The target is the thiamine biosynthesis protein ThiS from Saganbacteria.

Target sequence: MKIIVNGKEYQFEKELTVFTLLQYFNLNPYRIVVQINESEVVPKESFQKYKVKNGDRVEFVKFMAGG

Starting antibody Fv, numbered sequentially along each chain: VH: QVQLVQSGAEVKKPGSSVKVSCKASGGNFKRMIISWVRQAPGQGLEWMGWILVRLNYTNYAQKFQGRVIITADESSNTAYMELNSLKSEDTAVYYCAKRSVVFVGGDDPGEDGDSIIWGQGTMVTVSS VL: DIVLTQTPLSLPVSLGDQASISCRSSQSLDDDDGDTWFHWYLQKPGQSPKLLIYKVSNRASGVPDRFSGSGSGTDFTLKISRVEAEDLGVYFCSQIDHHLRVTFGAGTKLELK

A model of the two together, with the target as the first chain:
Amino acid sequence: MKIIVNGKEYQFEKELTVFTLLQYFNLNPYRIVVQINESEVVPKESFQKYKVKNGDRVEFVKFMAGG
Amino acid sequence: QVQLVQSGAEVKKPGSSVKVSCKASGGNFKRMIISWVRQAPGQGLEWMGWILVRLNYTNYAQKFQGRVIITADESSNTAYMELNSLKSEDTAVYYCAKRSVVFVGGDDPGEDGDSIIWGQGTMVTVSS
Amino acid sequence: DIVLTQTPLSLPVSLGDQASISCRSSQSLDDDDGDTWFHWYLQKPGQSPKLLIYKVSNRASGVPDRFSGSGSGTDFTLKISRVEAEDLGVYFCSQIDHHLRVTFGAGTKLELK
């Protein structure tokens, strides 16, 4: 399975959820915005069930403290 | 250094709309989050919403949902906040503020971008 | 929505006094990973708010060490060891929740007696 994460291509042998993809990047799910294919943002409550598909474009944005 | 410069003061009639601009200089505008916070005279701070510029993604406080529209124009490095159906209780100073974000591809870059930068504020007066 | 309750709302002091400001949250602000996105701002008269303390106890750049923050869960405190004239103004607590929504306390006015 090939996906694009923040403009870089990645290849995975297994089916992924948003949650398992976050784990691959060593990110916890708090205060992260996840957008798929320039569409609606994935709700935090859906991270564990949202399946990432071949060819998906994923944007991860981590908020920094201070506001 | 990032600086945020807001449009000038406005006087509006009830039922009209206002659109306040916030121009960023320095930094990379499309990688910013621009928040909008207002303060009525003698009152506290009230968060209205923010825009994550690169994703064109907005998040609004429930109180303002349906009345506020936050947008950004990357060609001019300017964010906008439009508040519709104005009432006298919307009289306030409106601030924009930039927050730091990281577009993550693996490593967390740490805390070097943890500061918040505020615009100078825009007074909006709603009176008949 | 998470409610932040500040006490006192007005804190009259003399220069050189110690000052303590409390902020209480309607629910715990602690994350599973030990992060607490709870912040303090200072707004001086006629100025925009300025970040003072982030994540409970970290001083923002340029903030003198006479300012300290502490707390966990629902109870948070800002202390000023020796109040100076430049410290006068209104102090706001703030938090960012897991849905990236922001709330502020009502403010505490630090003013001369």

All structures and binding effects described here are computed predictions, not measurements.

Problem: Heavy Phe103, in CDR-H3, packs against target Val61. What does p.Phe103Leu do in round 1?

Solution: Predicted binding is essentially unchanged, and the starting design remains the running best. Leucine keeps the Val61 contact and reaches target Asn6, so an aromatic ring seems dispensable.

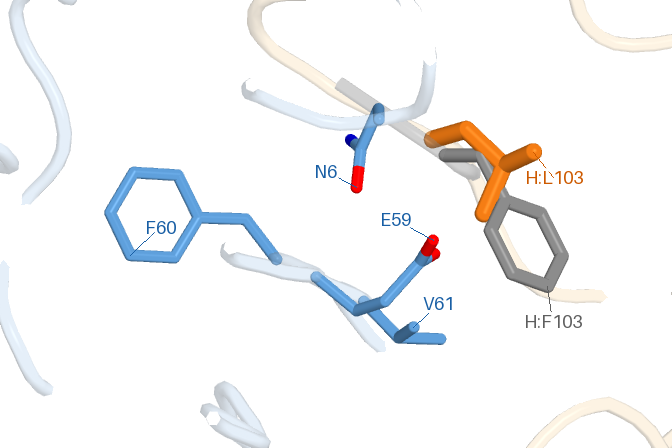
Heavy p.Phe103Leu near target Asn6, Glu59, Phe60 and Val61, with the old side chain gray, the new one orange and target residues blue. The close-ups each come from a single predicted structure, whose polar contacts are dashed; the text counts only contacts that most of the models share.

Problem: Heavy Arg54, in CDR-H2, forms a salt bridge with target Glu59. How does p.Arg54Tyr fare in round 2?

Solution: It makes no clear difference to predicted binding and is dropped. Tyrosine hydrogen-bonds to Glu59 and packs against it, perhaps compensating for the lost charge pair.

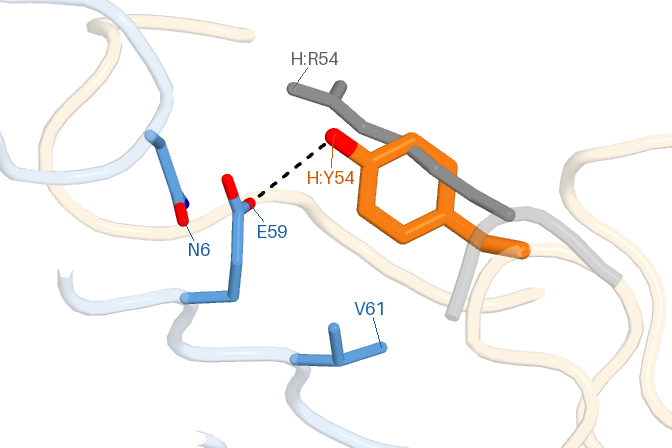
Heavy p.Arg54Tyr with target Asn6, Glu59 and Val61.

Problem: Heavy Ser100, in CDR-H3, touches target Met64, and their backbones share a hydrogen bond. What follows from p.Ser100Met in round 3?

Solution: Predicted binding holds steady, so serine stays. The packing goes, but the backbone bond survives, which may explain the tolerance.

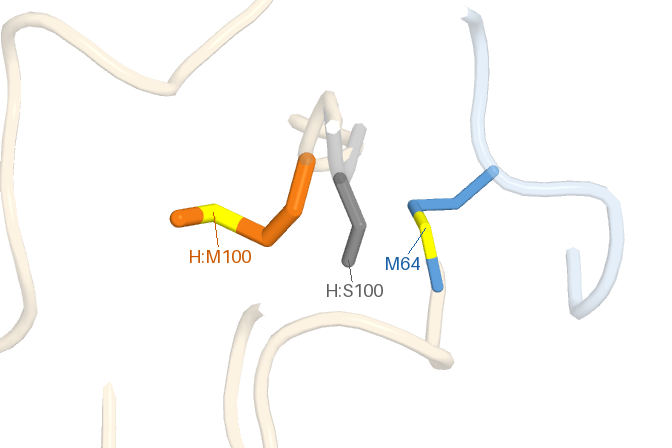
Heavy p.Ser100Met beside target Met64.

Problem: In CDR-H3, heavy Val102 pairs backbones with target Lys62 and packs against Met64, while heavy Gly106 has no stable contact. What does round 4's p.Val102Glu + p.Gly106Ser do?

Solution: The pair is predicted to improve binding and becomes the running best. Glu102 keeps the backbone bond but leaves Met64, while heavy Ser106 and Phe103 now touch target Asn6. An acid may suit the neighborhood of Lys62, although no salt bridge appears. Neither mutation can be credited alone.

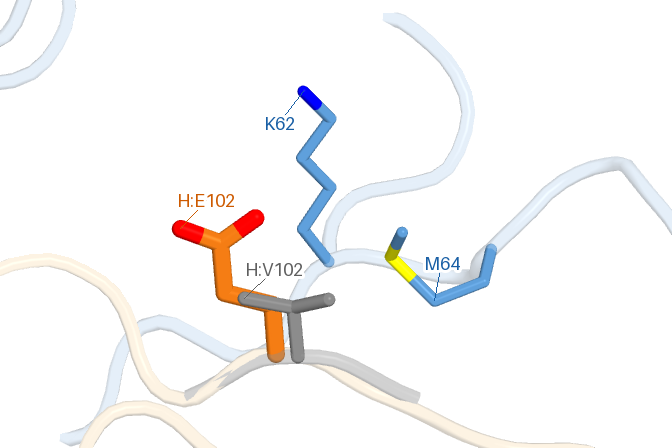
Heavy p.Val102Glu with target Lys62 and Met64.

Problem: Heavy Leu55, in CDR-H2, rests on target Val33, Gln35, Glu59 and Val61. Heavy Asp114, in CDR-H3, grazes target Ala65 and Gly66. What comes of p.Leu55Met + p.Asp114Glu in round 5?

Solution: Binding is predicted to stay level, and neither is kept. Met55 loses Val61, while the longer Glu114 packs against target Met64 through Gly66 and hydrogen-bonds to the Ala65 and Gly66 backbone. Gains and losses may cancel.

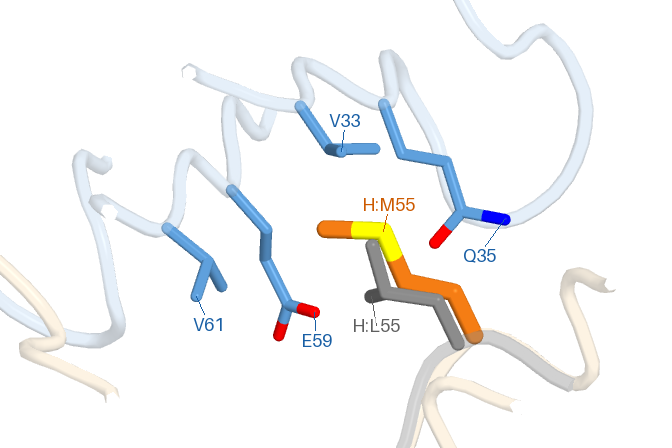
Heavy p.Leu55Met with target Val33, Gln35, Glu59 and Val61.

Problem: Heavy Ile116, in CDR-H3, packs against target Gly67, and light Lys55, in CDR-L2, against target Ala65. How does heavy p.Ile116Lys + light p.Lys55Gly fare in round 6?

Solution: The combination is predicted to impair binding and is discarded. Lys116 trades packing for a hydrogen bond to the Gly67 backbone, and Gly55 hardly reaches Ala65. Reduced packing around the target's tail is a plausible cause, but either mutation could be responsible.

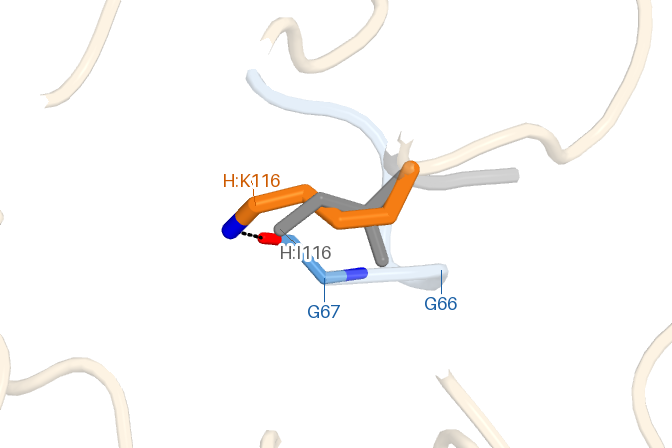
Heavy p.Ile116Lys with target Gly66 and Gly67.

Problem: Light Leu100, in CDR-L3, lies against target Arg31 and Phe63. What is the effect of p.Leu100Ile in round 7?

Solution: The swap is predicted to impair binding, so leucine stays. Isoleucine loses Arg31 and only brushes Phe63. The Arg31 salt bridge shifts from light Asp31 to light Asp35, and hydrogen bonds to target Tyr10 and Asn28 disappear. Branching nearer the backbone probably fits this spot poorly.

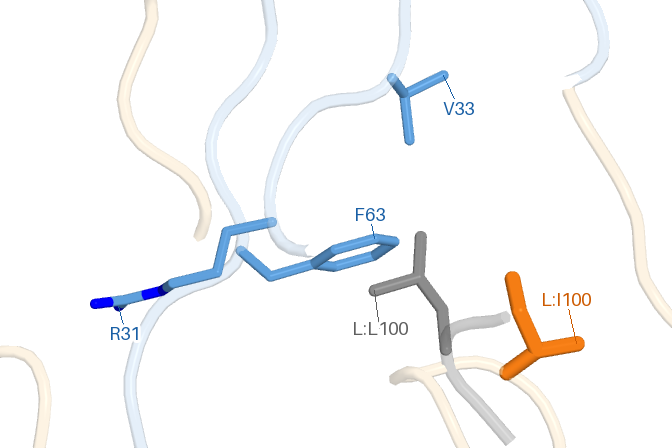
Light p.Leu100Ile with target Arg31, Val33 and Phe63.

Problem: Heavy Arg54 still forms its salt bridge with target Glu59. What does p.Arg54Tyr do in round 8, on the current running best?

Solution: Predicted binding again barely moves, and arginine is retained. Tyrosine makes the same hydrogen bond and packing as before, suggesting that Glu59 accepts a neutral donor about as readily as a charged one.

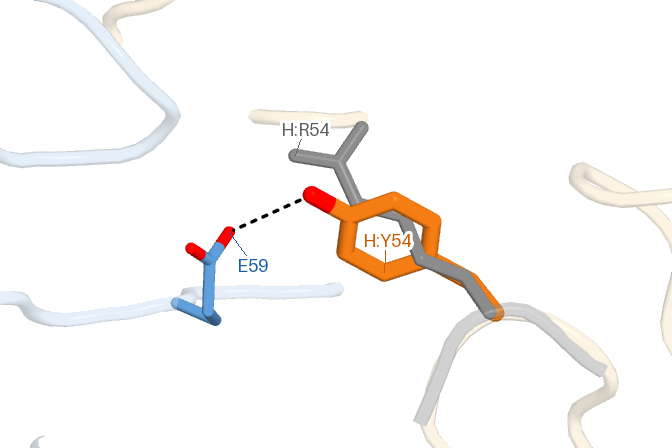
Heavy p.Arg54Tyr beside target Glu59.

Problem: Light Tyr54, in CDR-L2, packs against target Gly66. What happens with p.Tyr54Met in round 9?

Solution: No real change in binding is predicted, and tyrosine remains. Methionine covers Gly66 too, so this contact seems to need neither ring nor hydroxyl.

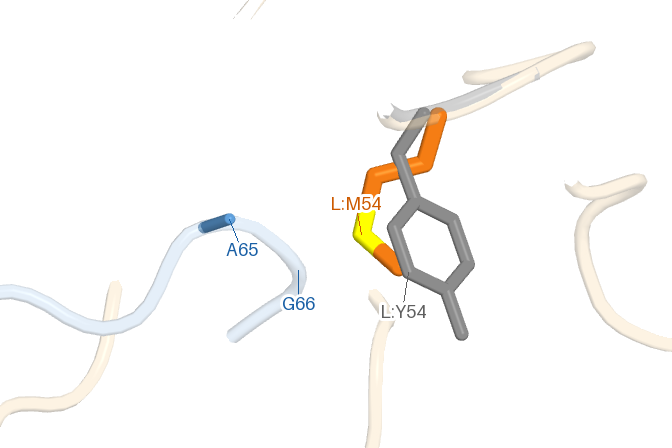
Light p.Tyr54Met with target Ala65 and Gly66.

Problem: Heavy Phe103 now touches both target Asn6 and Val61. How does p.Phe103Asn fare in round 10?

Solution: Asparagine is predicted to impair binding and is dropped. It loses Val61 and scarcely meets Asn6, while heavy Val104 and Gly105 lose backbone hydrogen bonds to target Phe60 and Tyr10. Since leucine was tolerated earlier, the position likely needs hydrophobic bulk.

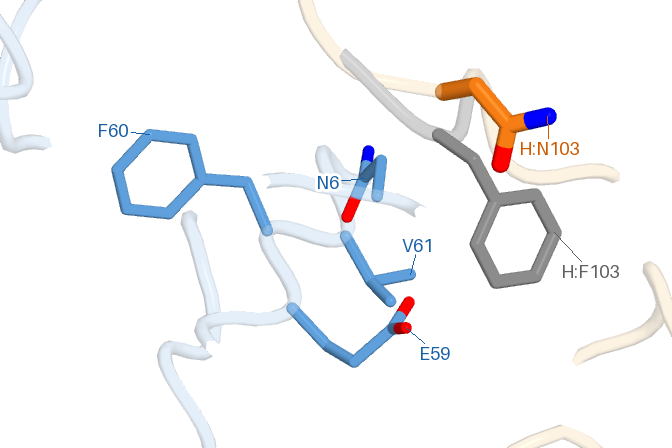
Heavy p.Phe103Asn with target Asn6, Glu59, Phe60 and Val61.

Problem: Heavy Glu102 pairs backbones with target Lys62. What does p.Glu102Met do in round 11?

Solution: Glutamate stays, because methionine is predicted to impair binding. The backbone bond persists, so the contacts offer no explanation. Longer-range attraction between glutamate and Lys62 would fit both this round and round 4.

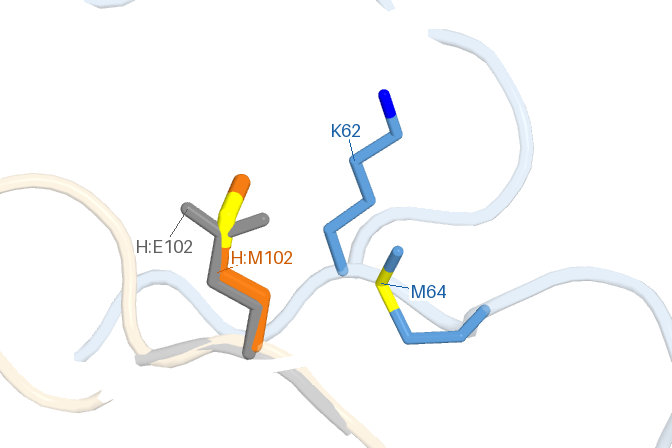
Heavy p.Glu102Met with target Lys62 and Met64.

Problem: Heavy Leu55 covers target Val33, Gln35, Glu59 and Val61, and light His98, in CDR-L3, packs against target Tyr30. What results from heavy p.Leu55His + light p.His98Asp in round 12?

Solution: This pair is predicted to impair binding severely and is discarded. His55 gains a hydrogen bond to Glu59 but loses Val33, while Asp98 still touches Tyr30. Packing against target Phe25 and Gly66 is lost elsewhere. A polar ring may suit the valines poorly, or another acid may clash with the aspartates of CDR-L1; the round cannot separate these.

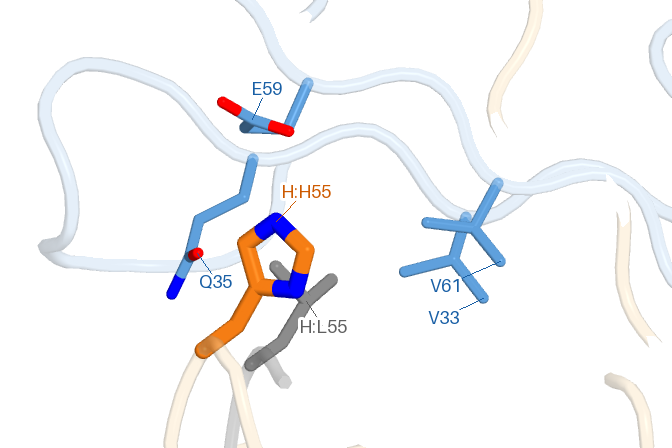
Heavy p.Leu55His with target Val33, Gln35, Glu59 and Val61.

Problem: Light Ile96, in CDR-L3, hydrogen-bonds through its backbone to target Arg31. What is the effect of p.Ile96Phe in round 13?

Solution: Phenylalanine is predicted to improve binding and joins the running best. It preserves the bond and adds packing against target Arg31 and Phe63. The broad ring probably fills space that isoleucine left open, and aromatic faces pair well with both neighbors.

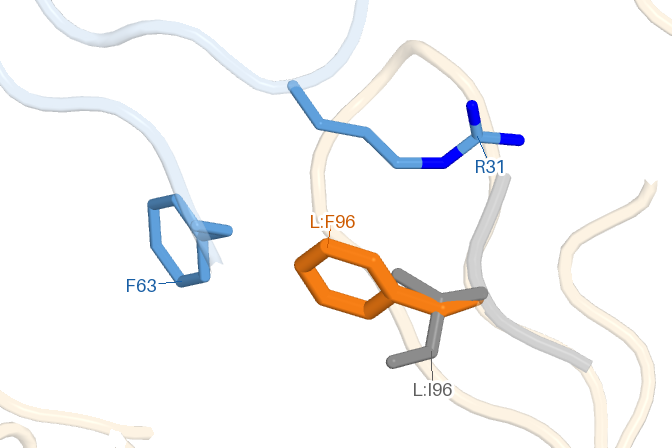
Light p.Ile96Phe with target Arg31 and Phe63.

Problem: Heavy Arg99, in CDR-H3, only skims target Phe63 and Met64 in the running best. What follows from p.Arg99Gln in round 14?

Solution: Predicted binding is much the same, and arginine is kept. Glutamine makes equally faint contact, suggesting that the charge contributes little.

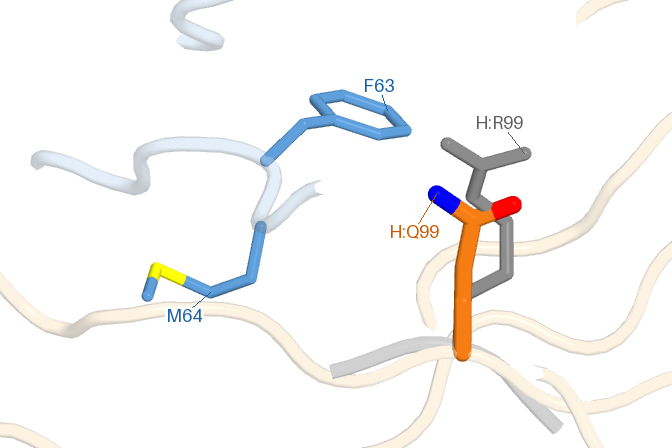
Heavy p.Arg99Gln with target Phe63 and Met64.

Problem: Heavy Ile33, in CDR-H1, packs against target Phe63. How does p.Ile33Val fare in round 15?

Solution: The mutation is predicted to improve binding and is carried forward. Valine still touches Phe63, which gains contact with heavy Val101 and loses it with light Leu100. Removing one carbon may let the target's ring settle closer to CDR-H3.

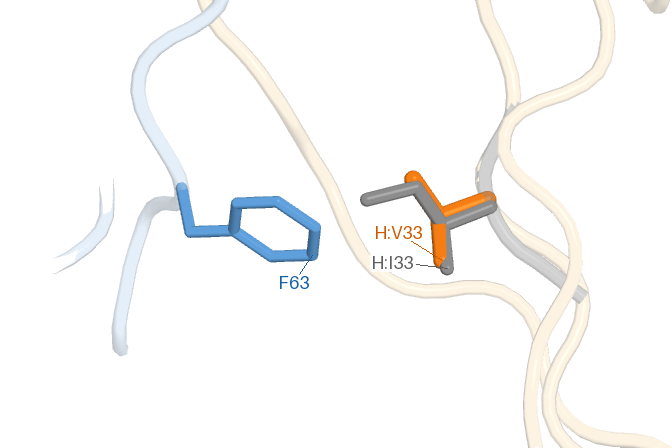
Heavy p.Ile33Val beside target Phe63.

The overall best design carries heavy p.Ile33Val + p.Val102Glu + p.Gly106Ser and light p.Ile96Phe, and is predicted to bind far better than the start.

Final sequence: VH: QVQLVQSGAEVKKPGSSVKVSCKASGGNFKRMVISWVRQAPGQGLEWMGWILVRLNYTNYAQKFQGRVIITADESSNTAYMELNSLKSEDTAVYYCAKRSVEFVGSDDPGEDGDSIIWGQGTMVTVSS VL: DIVLTQTPLSLPVSLGDQASISCRSSQSLDDDDGDTWFHWYLQKPGQSPKLLIYKVSNRASGVPDRFSGSGSGTDFTLKISRVEAEDLGVYFCSQFDHHLRVTFGAGTKLELK

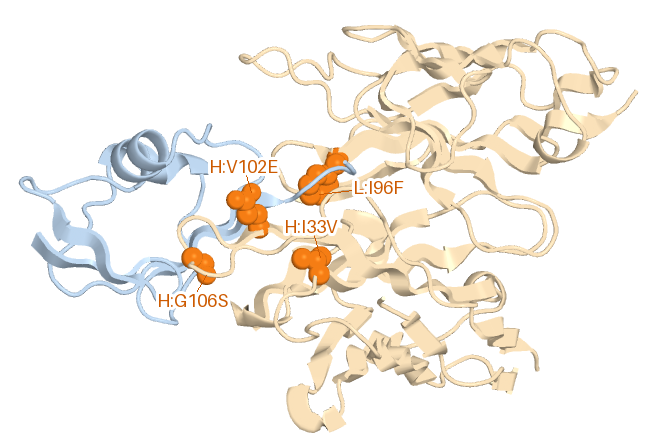
The final complex, with the target pale blue, the binder pale orange and side chains that differ from the start as orange spheres.

The predictions favor a fitted hydrophobic pocket around target Phe63, built from a compact valine at heavy 33, heavy Trp50 and Val101, light Trp37 and phenylalanine at light 96. Target Arg31 is best served by that same phenylalanine, leucine at light 100 and a salt bridge from light Asp31.

They also favor CDR-H3 pairing backbones with target Phe60, Lys62 and Met64, with glutamate at heavy 102 and a sizable hydrophobe at heavy 103 against target Val61. Heavy 54 can offer target Glu59 either arginine or tyrosine, and heavy 55 appears to suit a nonpolar side chain.

The predictions argue against methionine at heavy 102, asparagine at heavy 103 and isoleucine at light 100. They also disfavor heavy Lys116 with light Gly55 and, most strongly, heavy His55 with light Asp98, each tested only as a pair.